A tryptophan on one of the helices marks the binding site of this target, a winged helix-turn-helix domain-containing protein from Nitrososphaerota. The binder was an antibody Fv, with a heavy and a light chain.

Target sequence (possibly one domain of the protein): MKDAEINSKLIQIIKENNSNPKGISKTELARVFIERWGSSKNMIWDYIIDLIDTGKVEFRKVTKSQYTLFYVP

Starting design: VH: QVQLQESGAEVMKPGASVKISCKATGYDDNDFAIEWMKQRPGGGLEYIGEINLWAGVTYYNEKFKGKATFTADTSSNTAYMQLSSLTSEDSAVYYCARDSDDVRYWGQGTTLTVSS VL: DIELTQSPATLSVTPGDSVSLSCRASQSVGNDLHWYQQKSHEPPRLLIKYATTLESGIPSRFSGSGSGTDFTLSINSVETEDFGMYFCGQDDEDPLTFGGGTKLEIK

Predicted structure:
């Protein structure tokens, strides 16, 4: 699976959860991705960090101890 | 057991910069934030902001924007706070902290003295 | 920002006295108000979490009450080890804020 395809599929899952005020956690995102397409958690988390760094997704505090992911339109 | 270990005391001249470290141990993952607090002598605590150790995402209290800069080394679970353009107002004890399981764990504090 | 106002600024008491410390929030923080003790040259120590819950290992002479905007820390029969600073802190919303503290000192 190419980097662009992985990024597109990760963004798809994040978008599906954007209407939830609490977004989606990195752990749940990885679980859903692995369930749909396989892979490992560590690989997926590296791609998520790249999406955060490029501004395509936002990783923000939603409770005092939890950060989750949101798609940036 | 959760532990936060800060770097040692610093004595600095006005106008300099300083970097304080906070190493987190006793955790299973790094998806948490390190909070930074300032306490001037005889004064209360001020929240400076925080950094998520996994993603490096930061939040700064408006009062400290431009003064404090947070970075992290995810591989060593270490957070850093740099304070720039030091003045005597920056002389304080600086704590790092983490809220874990409804308990806030505190580092031992780093004393910064800024004097001419 | 949520302001926390502590009163009094100083309490001078004799061991064996009972005291109450006040913390008032500028807006409701629900029960997201915590009490800390701080002795000289030490980090804060959590006493009471969520306004009323005594932290493990803290003597039962400490108790907390209140919710919303008005909170009280009570010490029943102050002991010599209790002298020091007491802070309330809120983590209901960012930025985290703390009260200015109450100094408990020997008379």
């Amino acid at each position: 699976m190419k980097d662009a395809e992985i990024n597109s599929k990760l963004i798809q899952i994040i978008k599906e959860n954007n209407s939830n005020p609490k977004g989606i956690s990195k752990t749940e995102l990885a679980r859903v991705f692995i369930e749909r397409w396989g892979s490992s958690k560590n690989m997926i988390w590296d791609y998520i960090i790249d999406l955060i760094d490029t501004g395509k997704v936002e990783f923000r505090k939603v409770t005092k101890s939890q950060y989750t992911l949101f798609y940036v339109p | 057991q959760v532990q936060l270990q800060e770097s040692g005391a610093e004595v600095m001249k006005p106008g300099a910069s300083v970097k304080i470290s906070c190493k987190a141990t006793g955790y299973d993952d790094n998806d948490f934030a390190i909070e930074w607090m300032k306490q001037r002598p005889g004064g209360g605590l001020e929240y400076i902001g925080e950094i998520n150790l996994w993603a490096g995402v930061t939040y700064y209290n408006e009062k400290f924007k431009g003064k404090a800069t947070f970075t992290a080394d995810t591989s060593s679970n270490t957070a850093y706070m740099q304070l720039s353009s030091l003045t005597s107002e920056d002389s304080a004890v600086y704590y790092c902290a983490r809220d874990s399981d409804d308990v806030r764990y505190w580092g031992q504090g780093t004393t910064l003295t800024v004097s001419s | 920002d949520i302001e926390l106002t502590q009163s009094p600024a100083t309490l001078s008491v004799t061991p064996g006295d009972s005291v109450s410390l006040s913390c008032r929030a500028s807006q409701s923080v629900g029960n997201d108000l915590h009490w800390y003790q701080q002795k000289s040259h030490e980090p804060p120590r959590l006493l009471i979490k969520y306004a009323t819950t005594l932290e493990s290992g803290i003597p039962s002479r400490f108790s907390g009450s209140g919710s919303g905007t008005d909170f009280t820390l009570s010490i029943n029969s102050v002991e010599t080890e209790d002298f020091g600073m007491y802070f309330c802190g809120q983590d209901d919303e960012d930025p985290l804020t703390f009260g200015g503290g109450t100094k408990l000192e020997i008379k």

All structures and outcomes here were computed rather than measured, so any effect on binding is a prediction that may be mistaken. Residues are numbered sequentially along each chain, not by an antibody scheme.

That tryptophan, target W45, lay in the helical part of the site with K26, I48, I49 and I52. Strands supplied F59, K61 and Y67, and a loop supplied K64 and S65. In the starting design, CDR-H2 covered the helices and strands, while light D32 and D91 paired with target K64 and light D94 with target K61. Each mutant was compared with the template, meaning the best design up to that point.

## Heavy S100K

Heavy S100, in CDR-H3, had no consistent contact with the target. Its replacement by lysine ranked higher, and the mutant became the template.

The lysine did not engage the target either, but target K64 exchanged a salt bridge with light D32 for one with heavy D102. The benefit was presumably indirect, perhaps through a positive charge rearranging this aspartate-rich loop.

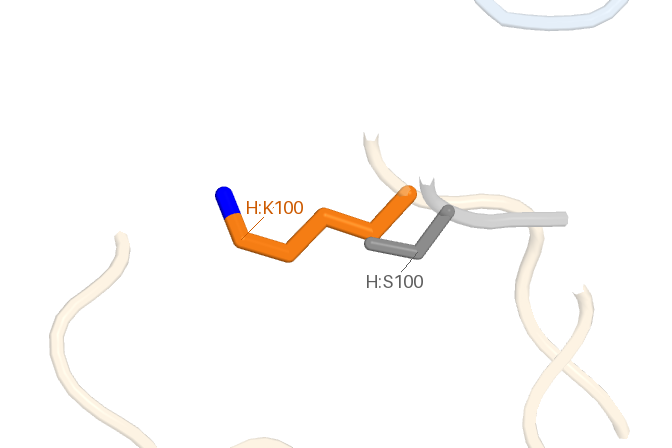
Heavy S100K, with no target residue near enough to be drawn; close-ups show the old side chain in gray, the new one in orange and target residues in blue. The close-ups each come from a single predicted structure, whose polar contacts are dashed; the text counts only contacts that most of the models share.

## Heavy A33T

In CDR-H1, the methyl group of heavy A33 rested against target Y67. The calculation strongly disfavored threonine here.

The new residue only grazed Y67, and the ring lost contact with heavy N52 while gaining it with heavy V57. A side chain that branches so close to the backbone probably disturbed the seating of the tyrosine.

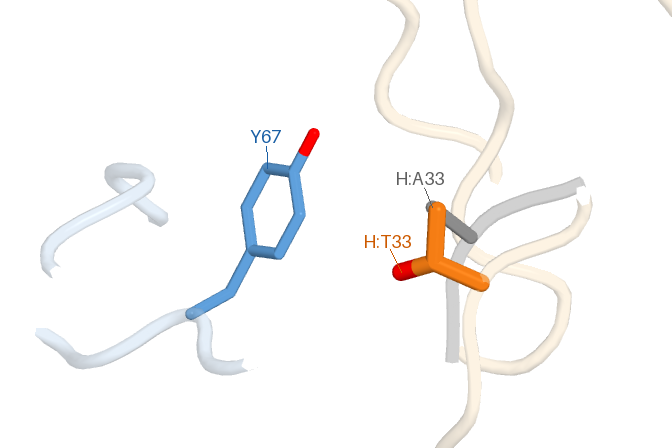
Heavy A33T beside target Y67.

## Heavy D31N

Heavy D31, also in CDR-H1, lay against target K26. The mutant with asparagine, similar in shape but uncharged, ranked lower.

Contact with K26 survived. Elsewhere, heavy D102 came to lie against target K64, and heavy W54 lost touch with target I52. Although the aspartate had shown no salt bridge, its charge may have been useful near the lysine.

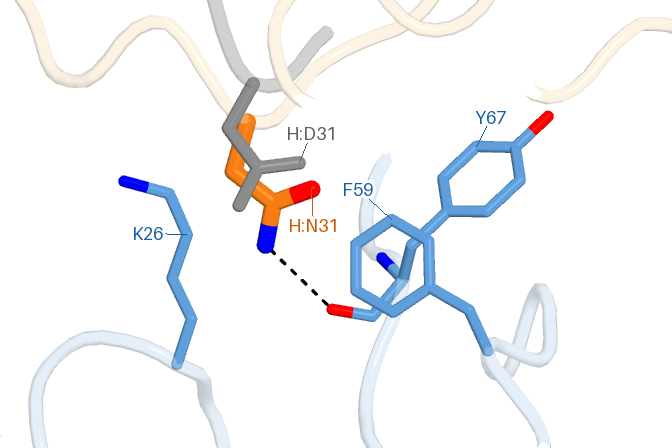
Heavy D31N with target K26, F59 and Y67.

## Heavy D99N

In the template, heavy D99 of CDR-H3 sat against target K64 and formed a salt bridge with it. Changing it to asparagine left the ranking about level, and the template was kept.

The asparagine only brushed target K64 and S65, and K64 switched from heavy D102 back to light D32. With other acidic partners available to that lysine, the charge at heavy 99 seemed dispensable.

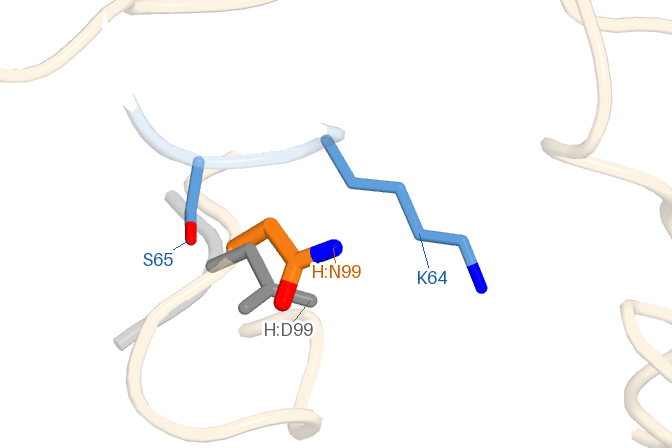
Heavy D99N near target K64 and S65.

## Heavy N52Y

Heavy N52, in CDR-H2, touched the two aromatic residues of the target strands, F59 and Y67. Tyrosine in its place ranked far lower.

The complex could not be modelled reliably, so there were no new contacts to interpret. A plausible explanation is that the space beside those rings could not accommodate another one.

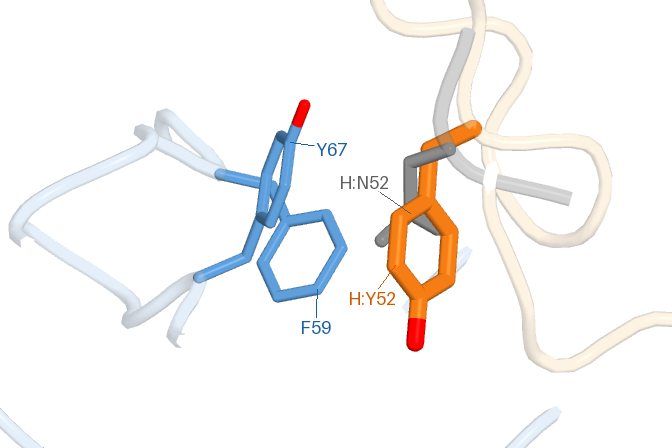
Heavy N52Y with target F59 and Y67.

## Heavy N52D

Aspartate offered nearly the same shape as heavy N52 against target F59 and Y67, but with a negative charge. This substitution was disfavored by the calculation.

Both aromatic contacts remained, while CDR-H1 changed its interactions. Heavy D29 formed a salt bridge with target K41, heavy N30 made a backbone hydrogen bond to target K26, and heavy D31 left K26 to hydrogen-bond with target S25. The bridge between heavy D102 and target K64 disappeared. The new polar contacts may not have repaid the cost of holding a charge against aromatic rings.

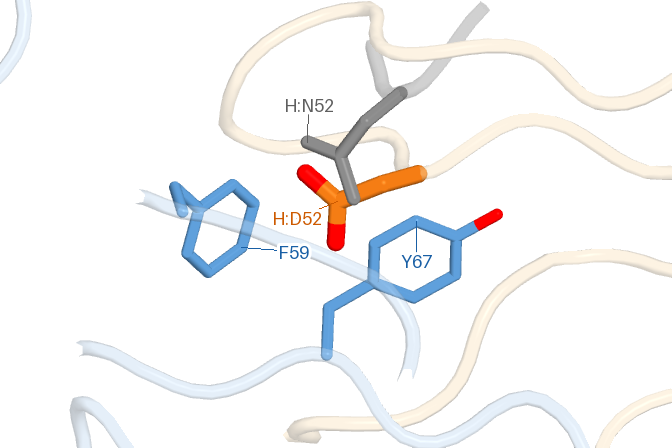
Heavy N52D with target F59 and Y67.

## Heavy A33M

Methionine put a long, flexible side chain where heavy A33 had met target Y67. The mutant ranked below the template, though by less than the threonine mutant had.

It reached both S65 and Y67 on the target. As with threonine, Y67 traded heavy N52 for heavy V57, and this time heavy E50 also fitted less closely against target K61. Both results suggested a space sized for alanine, with the flexible methionine easier to accommodate.

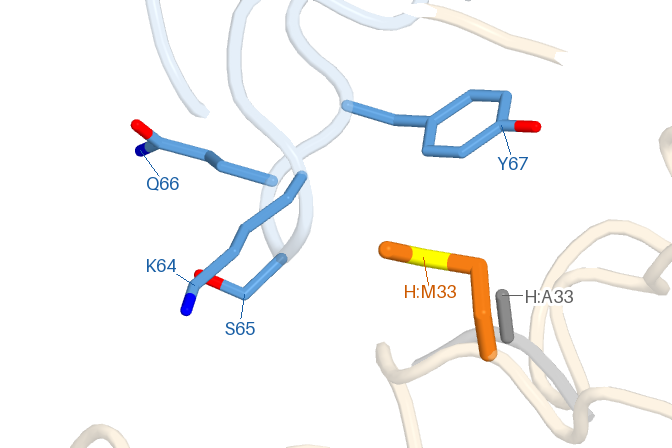
Heavy A33M among target K64, S65, Q66 and Y67.

## Heavy E50I

Heavy E50, in CDR-H2, lay along target K61, formed a salt bridge with it and hydrogen-bonded to target Y67. With isoleucine there, the design ranked much lower.

No dependable binding arrangement emerged. A hydrocarbon side chain can make neither polar interaction, so it likely left the lysine's charge and the tyrosine's hydroxyl poorly satisfied.

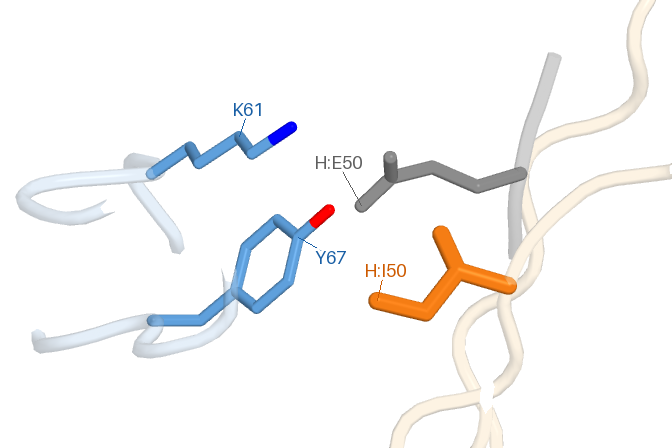
Heavy E50I with target K61 and Y67.

## Heavy V57Y

Further along CDR-H2, heavy V57 made a nonpolar contact with target F59. Tyrosine at this position was heavily disfavored.

It still touched F59, and hydrogen bonds appeared elsewhere: backbone to backbone from heavy D31 to target Y67 and from heavy A33 to target S65, and also between heavy E35 and S65. However, heavy A33 no longer rested on Y67, and heavy D102 lost its bridge to target K64. The larger ring may have shifted the binder into a poorer overall fit despite those new bonds.

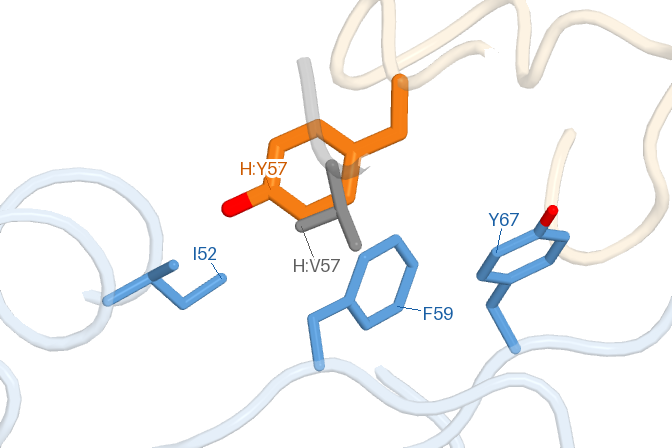
Heavy V57Y with target I52, F59 and Y67.

## Heavy E50D

This substitution shortened heavy E50, the partner of target K61 and Y67, by one carbon while preserving its charge. It ranked lower, although the drop was smaller than with isoleucine.

Aspartate kept the glutamate's interactions and added a hydrogen bond to target S65. Heavy Y47 hydrogen-bonded to K61, heavy V57 reached Y67, and target K64 returned from heavy D102 to light D32. These contacts did not explain the decline. Possibly the shorter side chain reached its partners only with some strain.

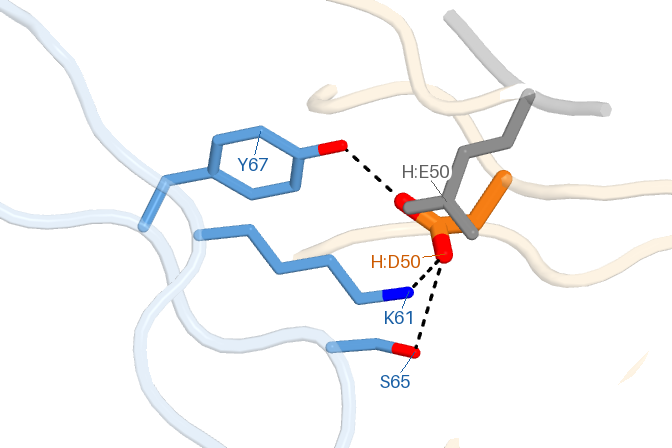
Heavy E50D with target K61, S65 and Y67.

## Heavy D31G

Glycine removed the side chain that heavy D31 had laid against target K26. The result ranked far below the template.

Only a faint contact with K26 remained. Asparagine had sacrificed the charge, whereas glycine also gave up the contact surface and may have loosened the loop, which could account for the larger decline.

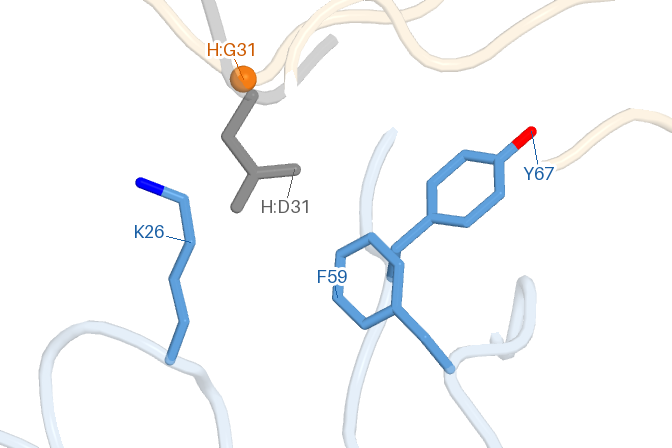
Heavy D31G with target K26, F59 and Y67.

## Heavy W54V

Heavy W54, in CDR-H2, spanned target K26, W45, I48, I49, I52 and F59. The calculation disfavored valine here by a wide margin.

The binder could no longer be placed on the target with confidence. Valine is hydrophobic, but it was probably much too small to cover this broad, largely nonpolar patch.

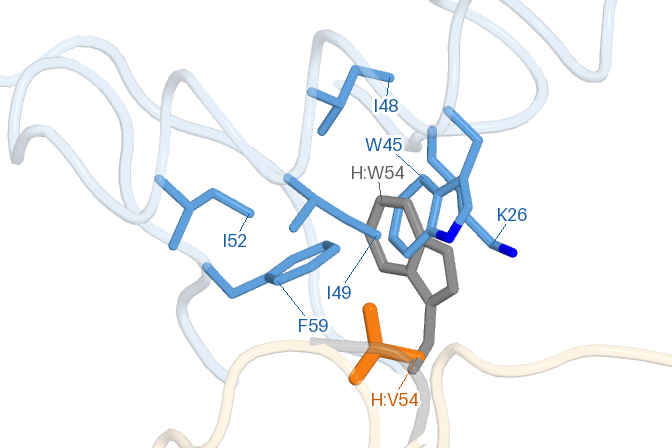
Heavy W54V with target K26, W45, I48, I49, I52 and F59.

## Heavy W54D

Aspartate exchanged the ring of heavy W54, which had joined the target's helical patch to F59, for a short acidic group. This mutant also ranked far lower.

Again the modelled placement was unreliable. Target K26 might have offered a charge partner, but most of the surroundings were hydrophobic. Together with valine, this pointed to a need for a large nonpolar surface.

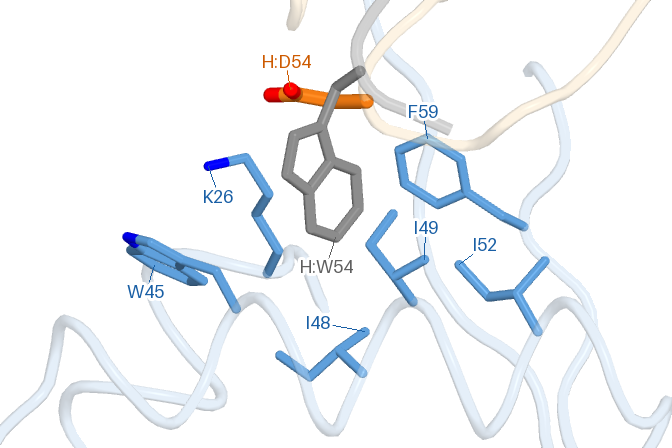
Heavy W54D laid onto the template's pose, with target K26, W45, I48, I49, I52 and F59.

## Heavy D99F

Phenylalanine replaced heavy D99, the CDR-H3 residue that had touched and salt-bridged target K64. The calculation favored this mutant, which became the template and carried heavy S100K+D99F.

The ring lay against target K64 and S65, while K64 paired with light D32 instead of heavy D102. The same exchange had occurred with asparagine without benefit, so the gain more likely came from the ring itself. An aromatic face can cover the hydrocarbon stem of a lysine while leaving its charged tip to nearby aspartates.

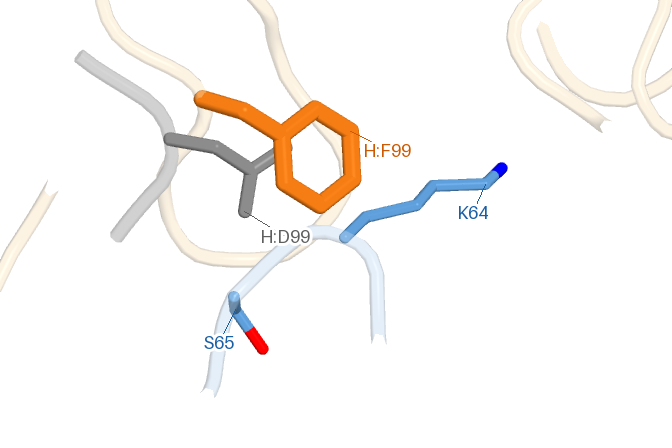
Heavy D99F beside target K64 and S65.

## Heavy D31L

In the new template, heavy D31 touched both K26 and F59 of the target. A leucine substitution ranked much lower.

Leucine stayed against K26 but did not retain the contact with F59. Taken with asparagine and glycine, this suggested that the position preferred a compact polar side chain, ideally a negatively charged one.

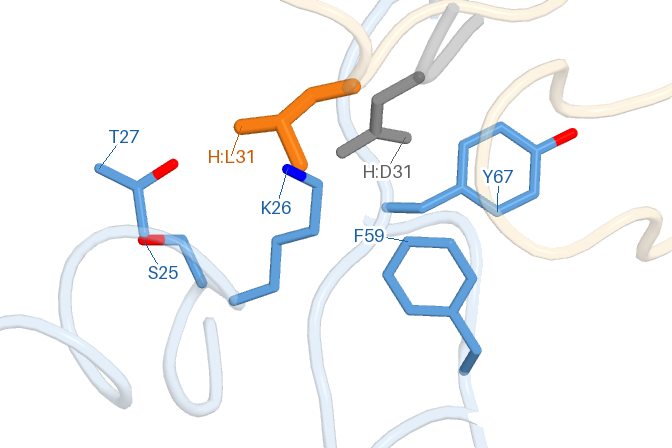
Heavy D31L with target S25, K26, T27, F59 and Y67.

## The resulting design

The best design overall was heavy S100K+D99F, with the light chain unchanged. It ranked far higher than the starting design, and its interface was predicted with confidence.

Its sequences were: VH: QVQLQESGAEVMKPGASVKISCKATGYDDNDFAIEWMKQRPGGGLEYIGEINLWAGVTYYNEKFKGKATFTADTSSNTAYMQLSSLTSEDSAVYYCARFKDDVRYWGQGTTLTVSS VL: DIELTQSPATLSVTPGDSVSLSCRASQSVGNDLHWYQQKSHEPPRLLIKYATTLESGIPSRFSGSGSGTDFTLSINSVETEDFGMYFCGQDDEDPLTFGGGTKLEIK

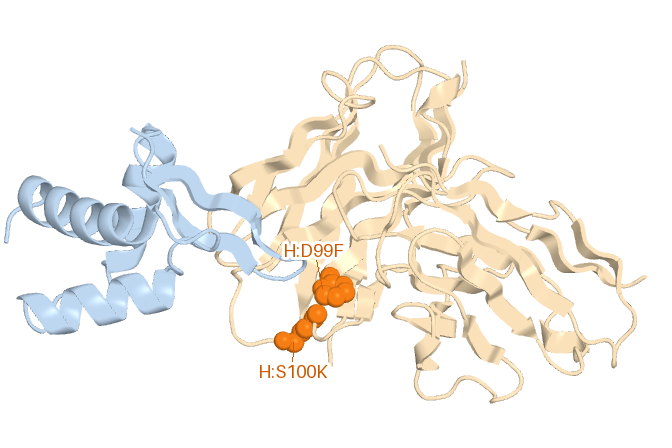
The whole final complex, with the target in pale blue, the binder in pale orange and the side chains that differ from the start as orange spheres.

## What the target wants

The predictions favored a large aromatic side chain, tryptophan at heavy 54, over the patch formed by target K26, W45, I48, I49 and F59. Around target F59 and Y67 they favored compact, neutral residues: alanine at heavy 33, asparagine at heavy 52 and valine at heavy 57. Every enlargement tried at those positions ranked lower, as did a negative charge at heavy 52.

The target's lysines were best served in different ways. For K26, aspartate at heavy 31 was favored over each uncharged alternative tried. For K61, the preference was a full-length glutamate at heavy 50 that also reached Y67, with light D94 as another charge partner. For K64, it was phenylalanine at heavy 99, with light D32 and D91 supplying the salt bridges, though the light-chain positions were never varied. Lysine at heavy 100 was favored without direct contact.

On these predictions, the changes to avoid are shrinking heavy W54, crowding the aromatic residues of the target strands, and removing the charge at heavy 31 or 50. Extra hydrogen bonds alone were a poor guide, since several mutants gained them and still ranked lower.